The target is the cytotoxic translational repressor of a bacterial toxin-antitoxin stability system.

Target sequence: MTREFVILPEFEKSWNKMGLTAENLRELEIYLCLHPENGDVVPGTGGLRKLRWSAQGKGKRGGARVIYVDFAYYEKIYLLGVYPKSVKINLSETEKAEIKRLIKILEQELKNK

Starting antibody Fv, with its heavy chain (HC) and light chain (LC) each numbered sequentially: VH: QVQLQESGPGLVKPSETLSLTCTVSGFLAVIATVHWVRQAPGKGLEWLGVIRLFRPPGYNTPFTSRLTISVDTSKNQFSLKLSSVTAADTAVYYCAREYDSGLDHWGQGTLVTVSS VL: EIVLTQSPDFQSVTPKEKVTITCRASQSVRNYLHWYQQKPDQSPKLLIKHISSLMSGIPSRFSGSGSGTDFTLTINSLEAEDAATYYCQQDIGDLSTFGQGTKLEIK

Co-folded model of the target and the binder:
């Protein structure tokens, strides 16, 4: 299973601030190539997924939460955000609707290529 | 192309709430990180706060009781409200985007004067 | 709270000379230190991010260096258009701060 990864700058910045390395990112990319569906779909967003992921030497519950979208037809995964498990996210219905709009825009750009 | 533009009333009375809007284009507000920064006449830059995807807003410590930053992603607009203003809140107010670290695009700023 | 202290507050300089401006952080900011230029009546402009990465369109006479708590902005051959106020900024955590600014004037 192959995927091309699109990494948003906010994801990369957050990744680096959390002390995660380029090698850790390669590990995540390999994991998502093998298991693109393992993140939980966030209802009302049109495909946003949340994945609990642990870098080297961390337990599942002490790791990061990775926010991504898998456009399987186009073989592309967008890495949108990452945060420590200690940071809680509660998406409002307005935020979910705007994420849905974002995902539609990204998909349309893929169709036009 | 990335653009930010602040708007709001130029004059606010003491004790009232200062309310500003930052309208953005060339990027989607829902995935953006936007900061608010102000500058009193003749003074330096003062960081006010930030709003990020998937996180609650962060506020500079002196402002935590008076400042609210929010986003309306359907309008590509960020908002700032500062309550109980005094003359010390007279400043040019900027919104600025953080894309890959650092504030790489700034609005032109809007002067808000607090006066009777 | 991370305090950034710039030095000097003000400097009057001759064109073509080398200018250095320092920024000291009250605790390590790693490489999350950025430099801005603000000309009179204009918005600030990002010059350098992450200590030393020059933004597109910024003349090569500008450079940045340092690490951890001690940082320097250098203008190697000052031009008249470089008269401005310069700010450092840190964003290592969720909250950010600016230095107090350094004003450069042309003699």
């Amino acid at each position: 299973m192959t995927r091309e990864f699109v990494i948003l700058p906010e994801f990369e910045k957050s990744w680096n601030k959390m002390g995660l390395t380029a090698e850790n990112l390669r590990e995540l990319e390999i994991y998502l190539c093998l298991h693109p569906e393992n993140g939980d779909v966030v209802p009302g967003t049109g495909g946003l997924r949340k994945l609990r992921w642990s870098a080297q030497g961390k337990g599942k519950r002490g790791g990061a939460r990775v926010i991504y979208v898998d456009f399987a037809y186009y073989e592309k995964i967008y890495l949108l955000g990452v945060y420590p498990k200690s940071v809680k996210i509660n998406l409002s219905e307005t935020e979910k609707a705007e994420i849905k709009r974002l995902i539609k825009i990204l998909e349309q750009e893929l169709k036009n290529k | 192309q990335v653009q930010l533009q602040e708007s709001g009333p130029g004059l606010v009375k003491p004790s009232e709430t200062l309310s500003l809007t930052c309208t953005v284009s060339g990027f989607l507000a829902v995935i953006a990180t936007v900061h608010w920064v102000r500058q009193a006449p003749g003074k330096g830059l003062e960081w006010l706060g930030v709003i990020r995807l998937f996180r609650p807003p962060g506020y500079n410590t002196p402002f935590t009781s008076r400042l609210t930053i929010s986003v309306d992603t359907s309008k590509n607009q960020f908002s700032l409200k500062l309550s109980s203003v005094t003359a010390a809140d007279t400043a040019v107010y900027y919104c600025a985007r953080e894309y890959d670290s650092g504030l790489d695009h700034w609005g032109q700023g809007t002067l808000v004067t607090v006066s009777s | 709270e991370i305090v950034l202290t710039q030095s000097p507050d003000f400097q009057s300089v001759t064109p073509k000379e080398k200018v250095t401006i320092t920024c000291r952080a009250s605790q390590s900011v790693r490489n999350y230190l950025h430099w801005y230029q603000q000309k009179p009546d204009q918005s600030p402009k990002l010059l350098i991010k992450h200590i030393s990465s020059l933004m597109s369109g910024i003349p090569s006479r500008f450079s940045g260096s340092g690490s951890g708590t001690d940082f320097t902005l250098t203008i190697n051959s000052l031009e008249a258009e470089d008269a401005a106020t310069y700010y450092c900024q840190q964003d290592i955590g969720d909250l950010s701060t600016f230095g107090q600014g350094t004003k450069l004037e042309i003699k």

All structures and binding effects here come from computation, not from experiment.

The first step is HC D100Y, and the variant is predicted to bind tighter than the starting design. In CDR-H3, the aspartate only grazes target Pro9. Tyrosine lies against target Glu12 and Lys13, makes a backbone hydrogen bond with that lysine, and hydrogen-bonds to target Asn16. A large ring with a polar tip seems well suited to this helix, where long side chains offer both carbon surface and polar partners. The edit joins the parent sequence, the best design so far, on which each new variant is built.

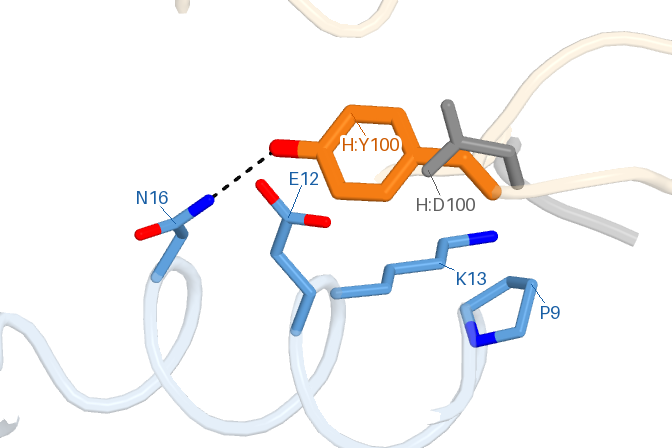
HC D100Y, with the old side chain in gray, the new one in orange, and target Pro9, Glu12, Lys13 and Asn16 in blue. In every panel, a dashed line is a polar contact in that particular model; the text counts only contacts that most of the models share.

With HC I31Q, predicted affinity stays about level with the parent sequence. Isoleucine in CDR-H1 rests on target Leu8 and Leu102, while glutamine merely brushes target Pro9. HC Tyr100 also loses some contacts, but HC Leu53 reaches target Leu102 and HC Thr73 gains a backbone hydrogen bond with target Glu98. These shifts may cancel out, and isoleucine stays.

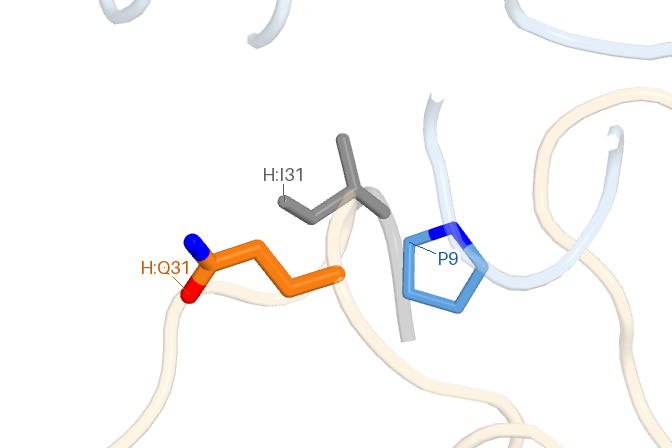
HC I31Q near target Pro9, with the old binder laid onto the new pose.

HC F54N underperforms the parent sequence by a wide margin in the predictions. This CDR-H2 phenylalanine nestles among target Leu48, Ile67, Leu80, Tyr83 and Ile99, a largely hydrophobic patch. With asparagine, no reliable bound arrangement emerges. A small polar amide is probably a poor substitute for the nonpolar surface buried here.

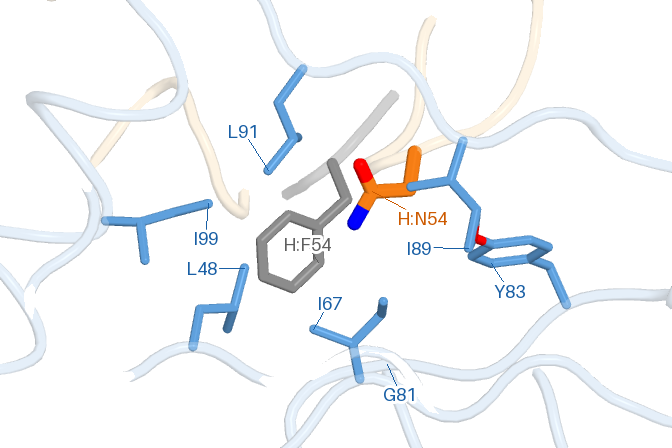
HC F54N with target Leu48, Ile67, Gly81, Tyr83, Ile89, Leu91 and Ile99.

In the HC A32N variant, modelled binding is about as strong as in the parent sequence. Neither residue keeps a consistent contact with the target from this CDR-H1 position, which may be why the swap matters little. HC Tyr100 loses its packing against target Lys13 at no clear cost, and the edit is not kept.

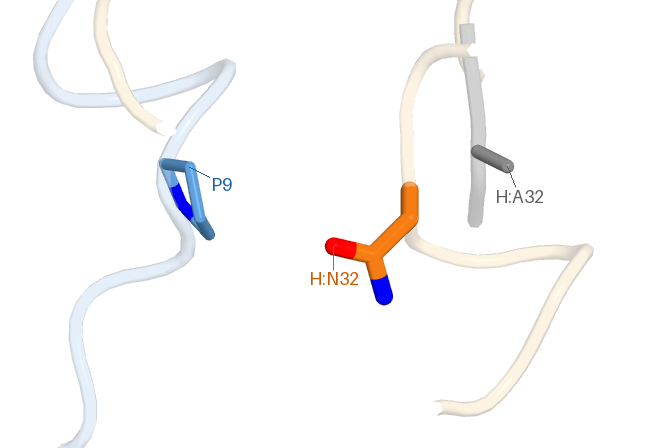
HC A32N shown with target Pro9.

The HC L53F variant is predicted to bind more weakly than the parent sequence. Leucine makes a backbone hydrogen bond with target Tyr83, whereas phenylalanine leans on target Leu80 and Leu102. Next door, HC Phe54 exchanges its contact with target Leu80 for one with target Leu91. Adjacent rings may be competing for the same patch, so extra hydrophobic bulk need not help. Leucine stays.

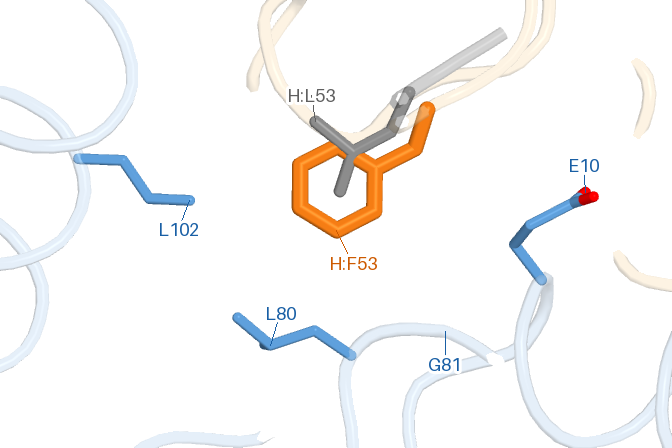
HC L53F with target Glu10, Leu80, Gly81 and Leu102.

For HC R52G, computed affinity falls sharply. The CDR-H2 arginine forms a salt bridge with target Glu10, although it also sits near the positive charge of target Lys13. With glycine, the antibody cannot be placed on the target with confidence. Losing the salt bridge is a plausible cause, and glycine may also loosen the loop.

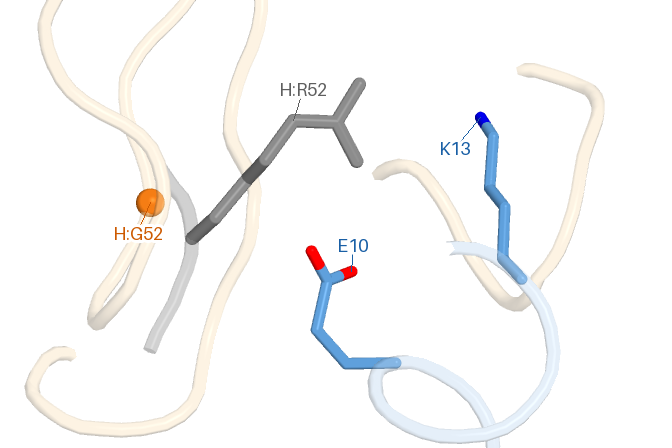
HC R52G with target Glu10 and Lys13.

HC R52D also trails far behind the parent sequence in predicted binding, again without a dependable model of the complex. Aspartate might in principle attract target Lys13, but it is much shorter than arginine and carries the same charge as target Glu10. Pairing with that glutamate appears to matter more than avoiding the lysine, and arginine is retained.

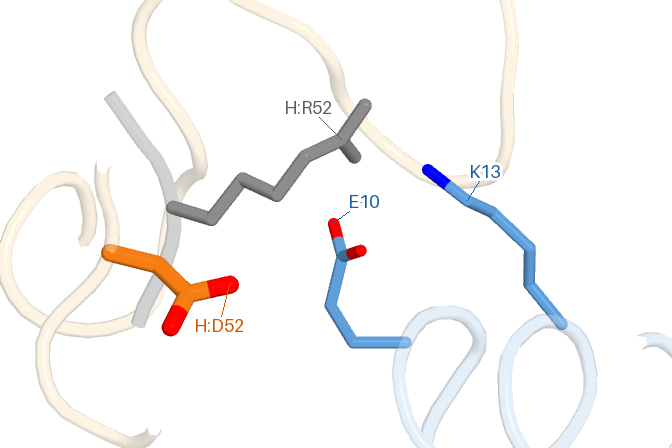
HC R52D with target Glu10 and Lys13.

With HC Y99K, the predicted hold on the target is about as strong as before. Tyrosine and lysine both rest against target Pro9, and the long carbon stem of lysine may stand in for the ring. HC Glu98 is no longer close to the like-charged target Glu10, but no clear benefit follows. The parent sequence keeps tyrosine.

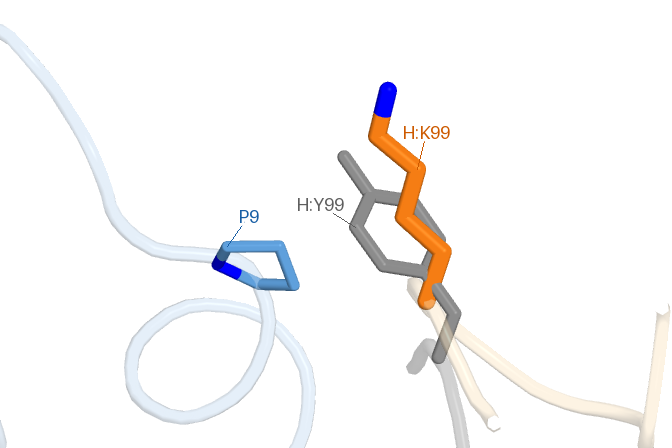
HC Y99K beside target Pro9.

The HC F54K variant is expected to bind far more weakly than the parent sequence. Where phenylalanine fits among the hydrophobic residues around target Ile67 and Ile99, lysine yields no trustworthy binding mode. Burying a charge without a partner is costly, and together with the asparagine result, this suggests that the site needs a nonpolar side chain.

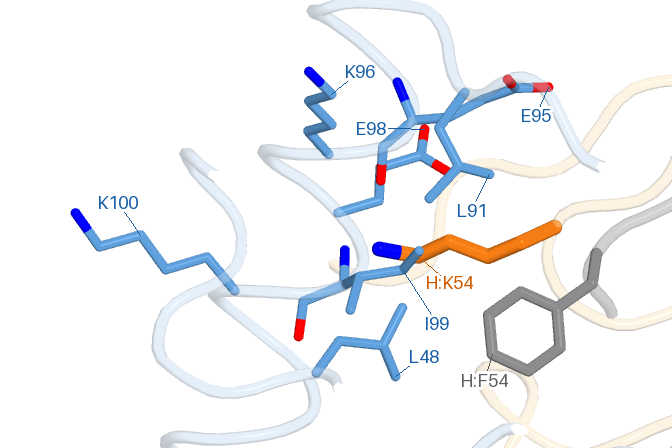
HC F54K laid onto the earlier design's pose, with target Leu48, Leu91, Glu95, Lys96, Glu98, Ile99 and Lys100.

For HC V30G, predicted affinity rises. Valine in CDR-H1 sits against target Leu102, which glycine hardly reaches, and HC Arg55 also loses its contact with target Tyr83. These losses do not explain the gain, though glycine may let the loop take a more comfortable shape. The edit is carried into the parent sequence.

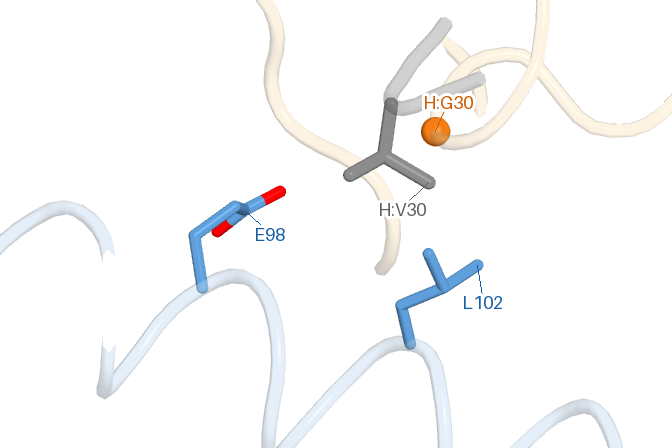
HC V30G with target Glu98 and Leu102.

LC R30H roughly matches the parent sequence in computed binding. At this stage the CDR-L1 arginine only skims target Lys17, and histidine makes no lasting contact. There seems to be little to lose or gain, and arginine stays.

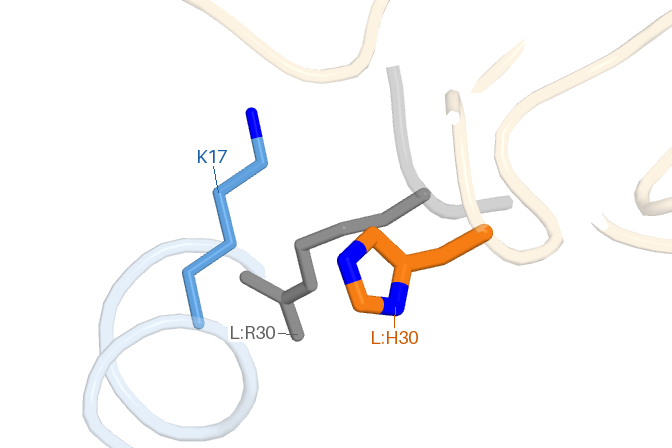
LC R30H shown with target Lys17.

The next step applies HC R52G to the parent sequence that now carries HC Gly30, and predicted binding is weaker. The salt bridge to target Glu10 disappears, and glycine offers nothing in its place. This time a complex is modelled, with HC Leu53 settling against target Glu98 and Ile99 and HC Phe54 gaining a backbone hydrogen bond with target Tyr83. Those contacts may explain why the drop is milder than before, but arginine is still preferred.

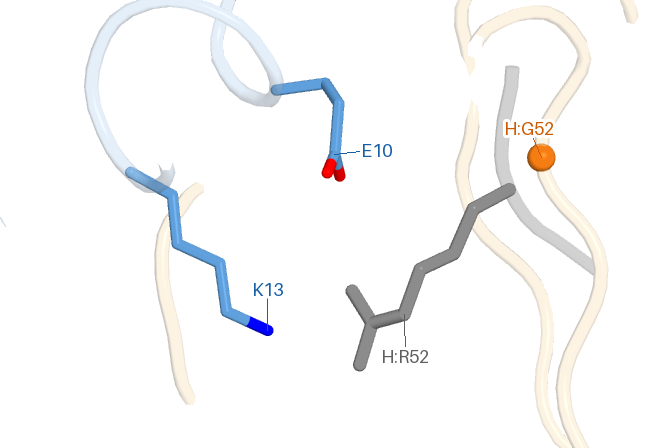
HC R52G in this step, with target Glu10 and Lys13.

The LC I92Y variant is predicted to bind tighter than the parent sequence. Both residues make a backbone hydrogen bond from CDR-L3 to target Lys17. The new contact appears elsewhere, as LC Arg30 hydrogen-bonds to target Asn16. Tyrosine may therefore act indirectly, helping to position the light-chain loops against the helix. It joins the parent sequence.

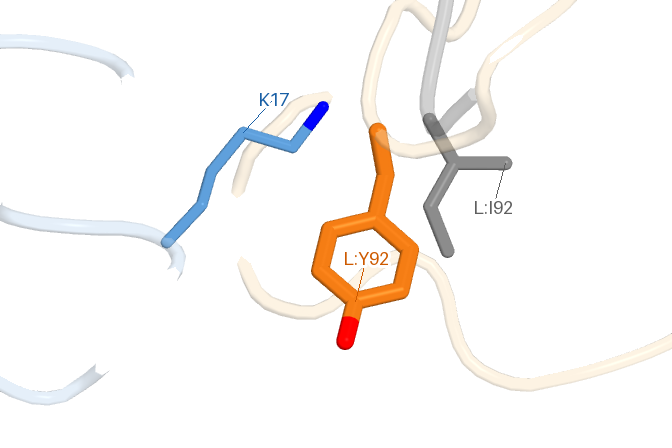
LC I92Y beside target Lys17.

With HC Y99L, modelled affinity drops steeply. Leucine still touches target Pro9, so the local contact does not explain the result. Farther away, HC Leu28 comes off target Leu102, HC Tyr100 stops packing against target Lys13, and LC Arg30 loses its hydrogen bond to target Asn16. Some new contacts form, but HC Asp72 also approaches the like-charged target Glu98. Branched leucine may shift the whole binding arrangement in a way that flexible lysine, tried on an earlier parent sequence, does not. Tyrosine stays.

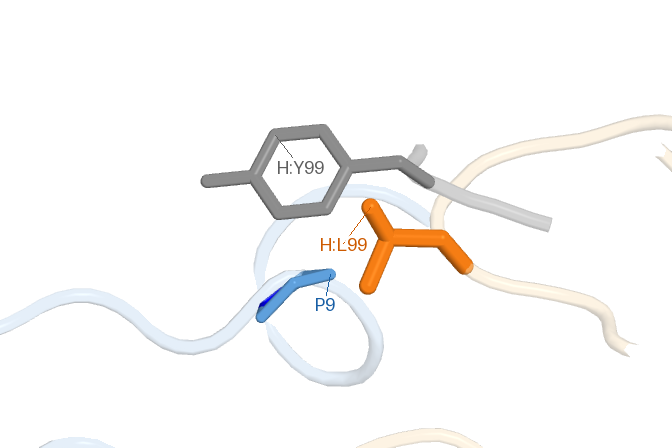
HC Y99L beside target Pro9.

HC F54L outperforms the parent sequence in predicted binding. Leucine gives up the ring's contact with target Leu48, keeps those with target Ile67, Leu80 and Ile99, and adds a backbone hydrogen bond with target Tyr83. Meanwhile, HC Leu53 reaches target Leu80, HC Thr73 meets target Ile105, and HC Arg52 is no longer close to target Lys13. Unlike asparagine and lysine, leucine preserves the position's hydrophobic character, and its smaller size may let the loop seat better. The edit is kept.

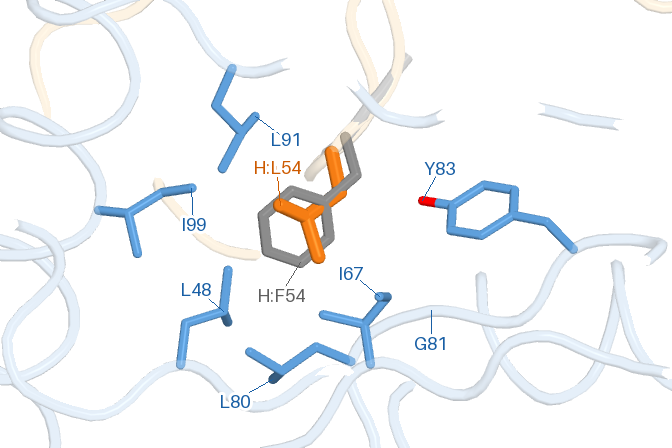
HC F54L with target Leu48, Ile67, Leu80, Gly81, Tyr83, Leu91 and Ile99.

In the LC Y32W variant, binding is computed to be about as strong as in the parent sequence. The CDR-L1 tyrosine lies across target Lys13 and Lys17 and hydrogen-bonds to target Asn16. Tryptophan covers the same residues but replaces that hydrogen bond with packing, while a few contacts shift elsewhere. Either aromatic side chain seems to serve, and tyrosine remains.

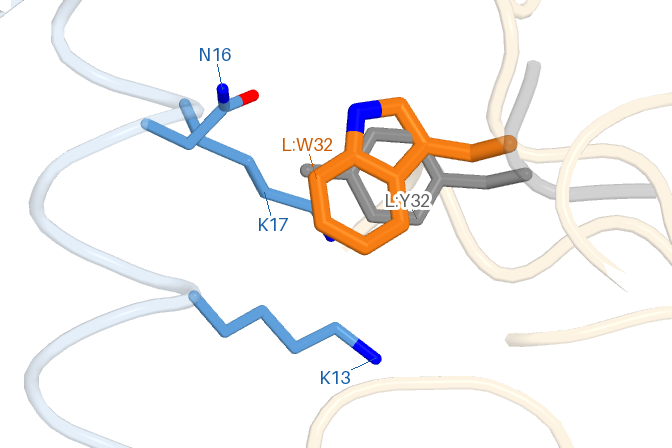
LC Y32W with target Lys13, Asn16 and Lys17.

The HC E98Y variant is predicted to bind much more weakly than the parent sequence. This CDR-H3 glutamate forms a salt bridge with target Lys13 despite lying near the negative target Glu10. Tyrosine makes only glancing contact with these residues and target Pro9. HC Thr33 also loses its hydrogen bond to target Glu10, and HC Tyr100 shifts from target Lys13 toward target Ile7, Leu8 and Pro9. Both the lost charge and the added bulk may disturb this polar network, so glutamate stays.

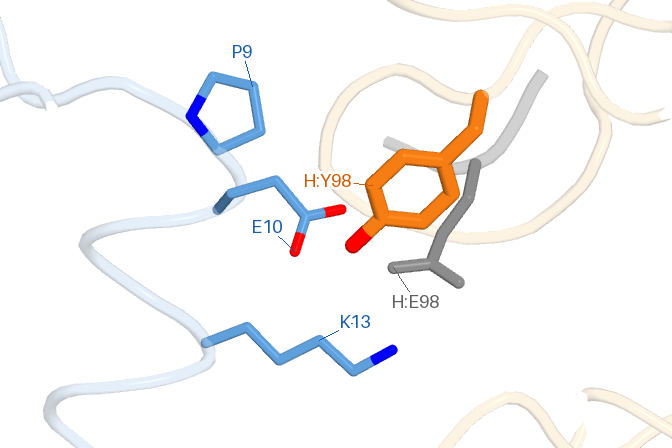
HC E98Y with target Pro9, Glu10 and Lys13.

For LC D91Q, predicted affinity falls. The CDR-L3 aspartate holds target Lys13 through a salt bridge and a backbone hydrogen bond, while neutral glutamine makes a backbone hydrogen bond with target Lys17 instead. LC Arg30 and LC Tyr32 lose their hydrogen bonds to target Asn16, though HC Tyr100 gains one. The negative charge probably helps anchor the light chain on this helix, and aspartate is retained.

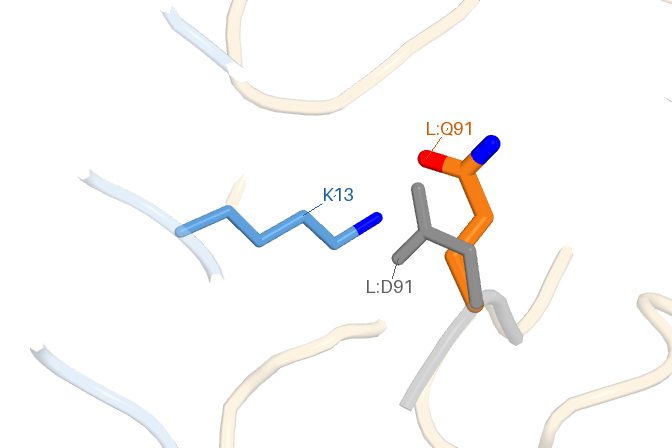
LC D91Q shown with target Lys13.

The best design of the series carries HC V30G, HC F54L, HC D100Y and LC I92Y. It is predicted to bind far better than the starting design, and its interface is modelled with confidence.

Final sequence: VH: QVQLQESGPGLVKPSETLSLTCTVSGFLAGIATVHWVRQAPGKGLEWLGVIRLLRPPGYNTPFTSRLTISVDTSKNQFSLKLSSVTAADTAVYYCAREYYSGLDHWGQGTLVTVSS VL: EIVLTQSPDFQSVTPKEKVTITCRASQSVRNYLHWYQQKPDQSPKLLIKHISSLMSGIPSRFSGSGSGTDFTLTINSLEAEDAATYYCQQDYGDLSTFGQGTKLEIK

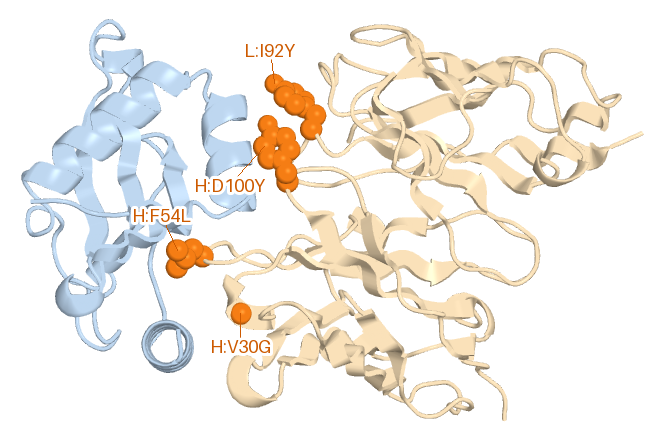
The whole final complex, with the target in pale blue, the binder in pale orange, and side chains that differ from the start as orange spheres.

The predictions favor a binder that meets two kinds of surface on this target. On the polar helix, they favor matched charges: HC Arg52 against target Glu10, supported by a hydrogen bond from HC Thr33, and both HC Glu98 and LC Asp91 against target Lys13. Around those pairs they favor aromatic side chains, with tyrosine at HC 100 and LC 92 and either tyrosine or tryptophan at LC 32. HC 99, over target Pro9, accepts tyrosine or lysine but fares poorly with leucine.

On the hydrophobic surface around target Ile67, Leu80, Ile99 and Leu102, the predictions favor medium-sized nonpolar side chains. Leucine ranks above phenylalanine at both HC 53 and HC 54, and nearby at HC 30, glycine ranks above valine. The changes to avoid, on these predictions, are a polar or charged residue at HC 54, extra bulk at HC 53, and any loss of the salt bridges to target Glu10 and Lys13.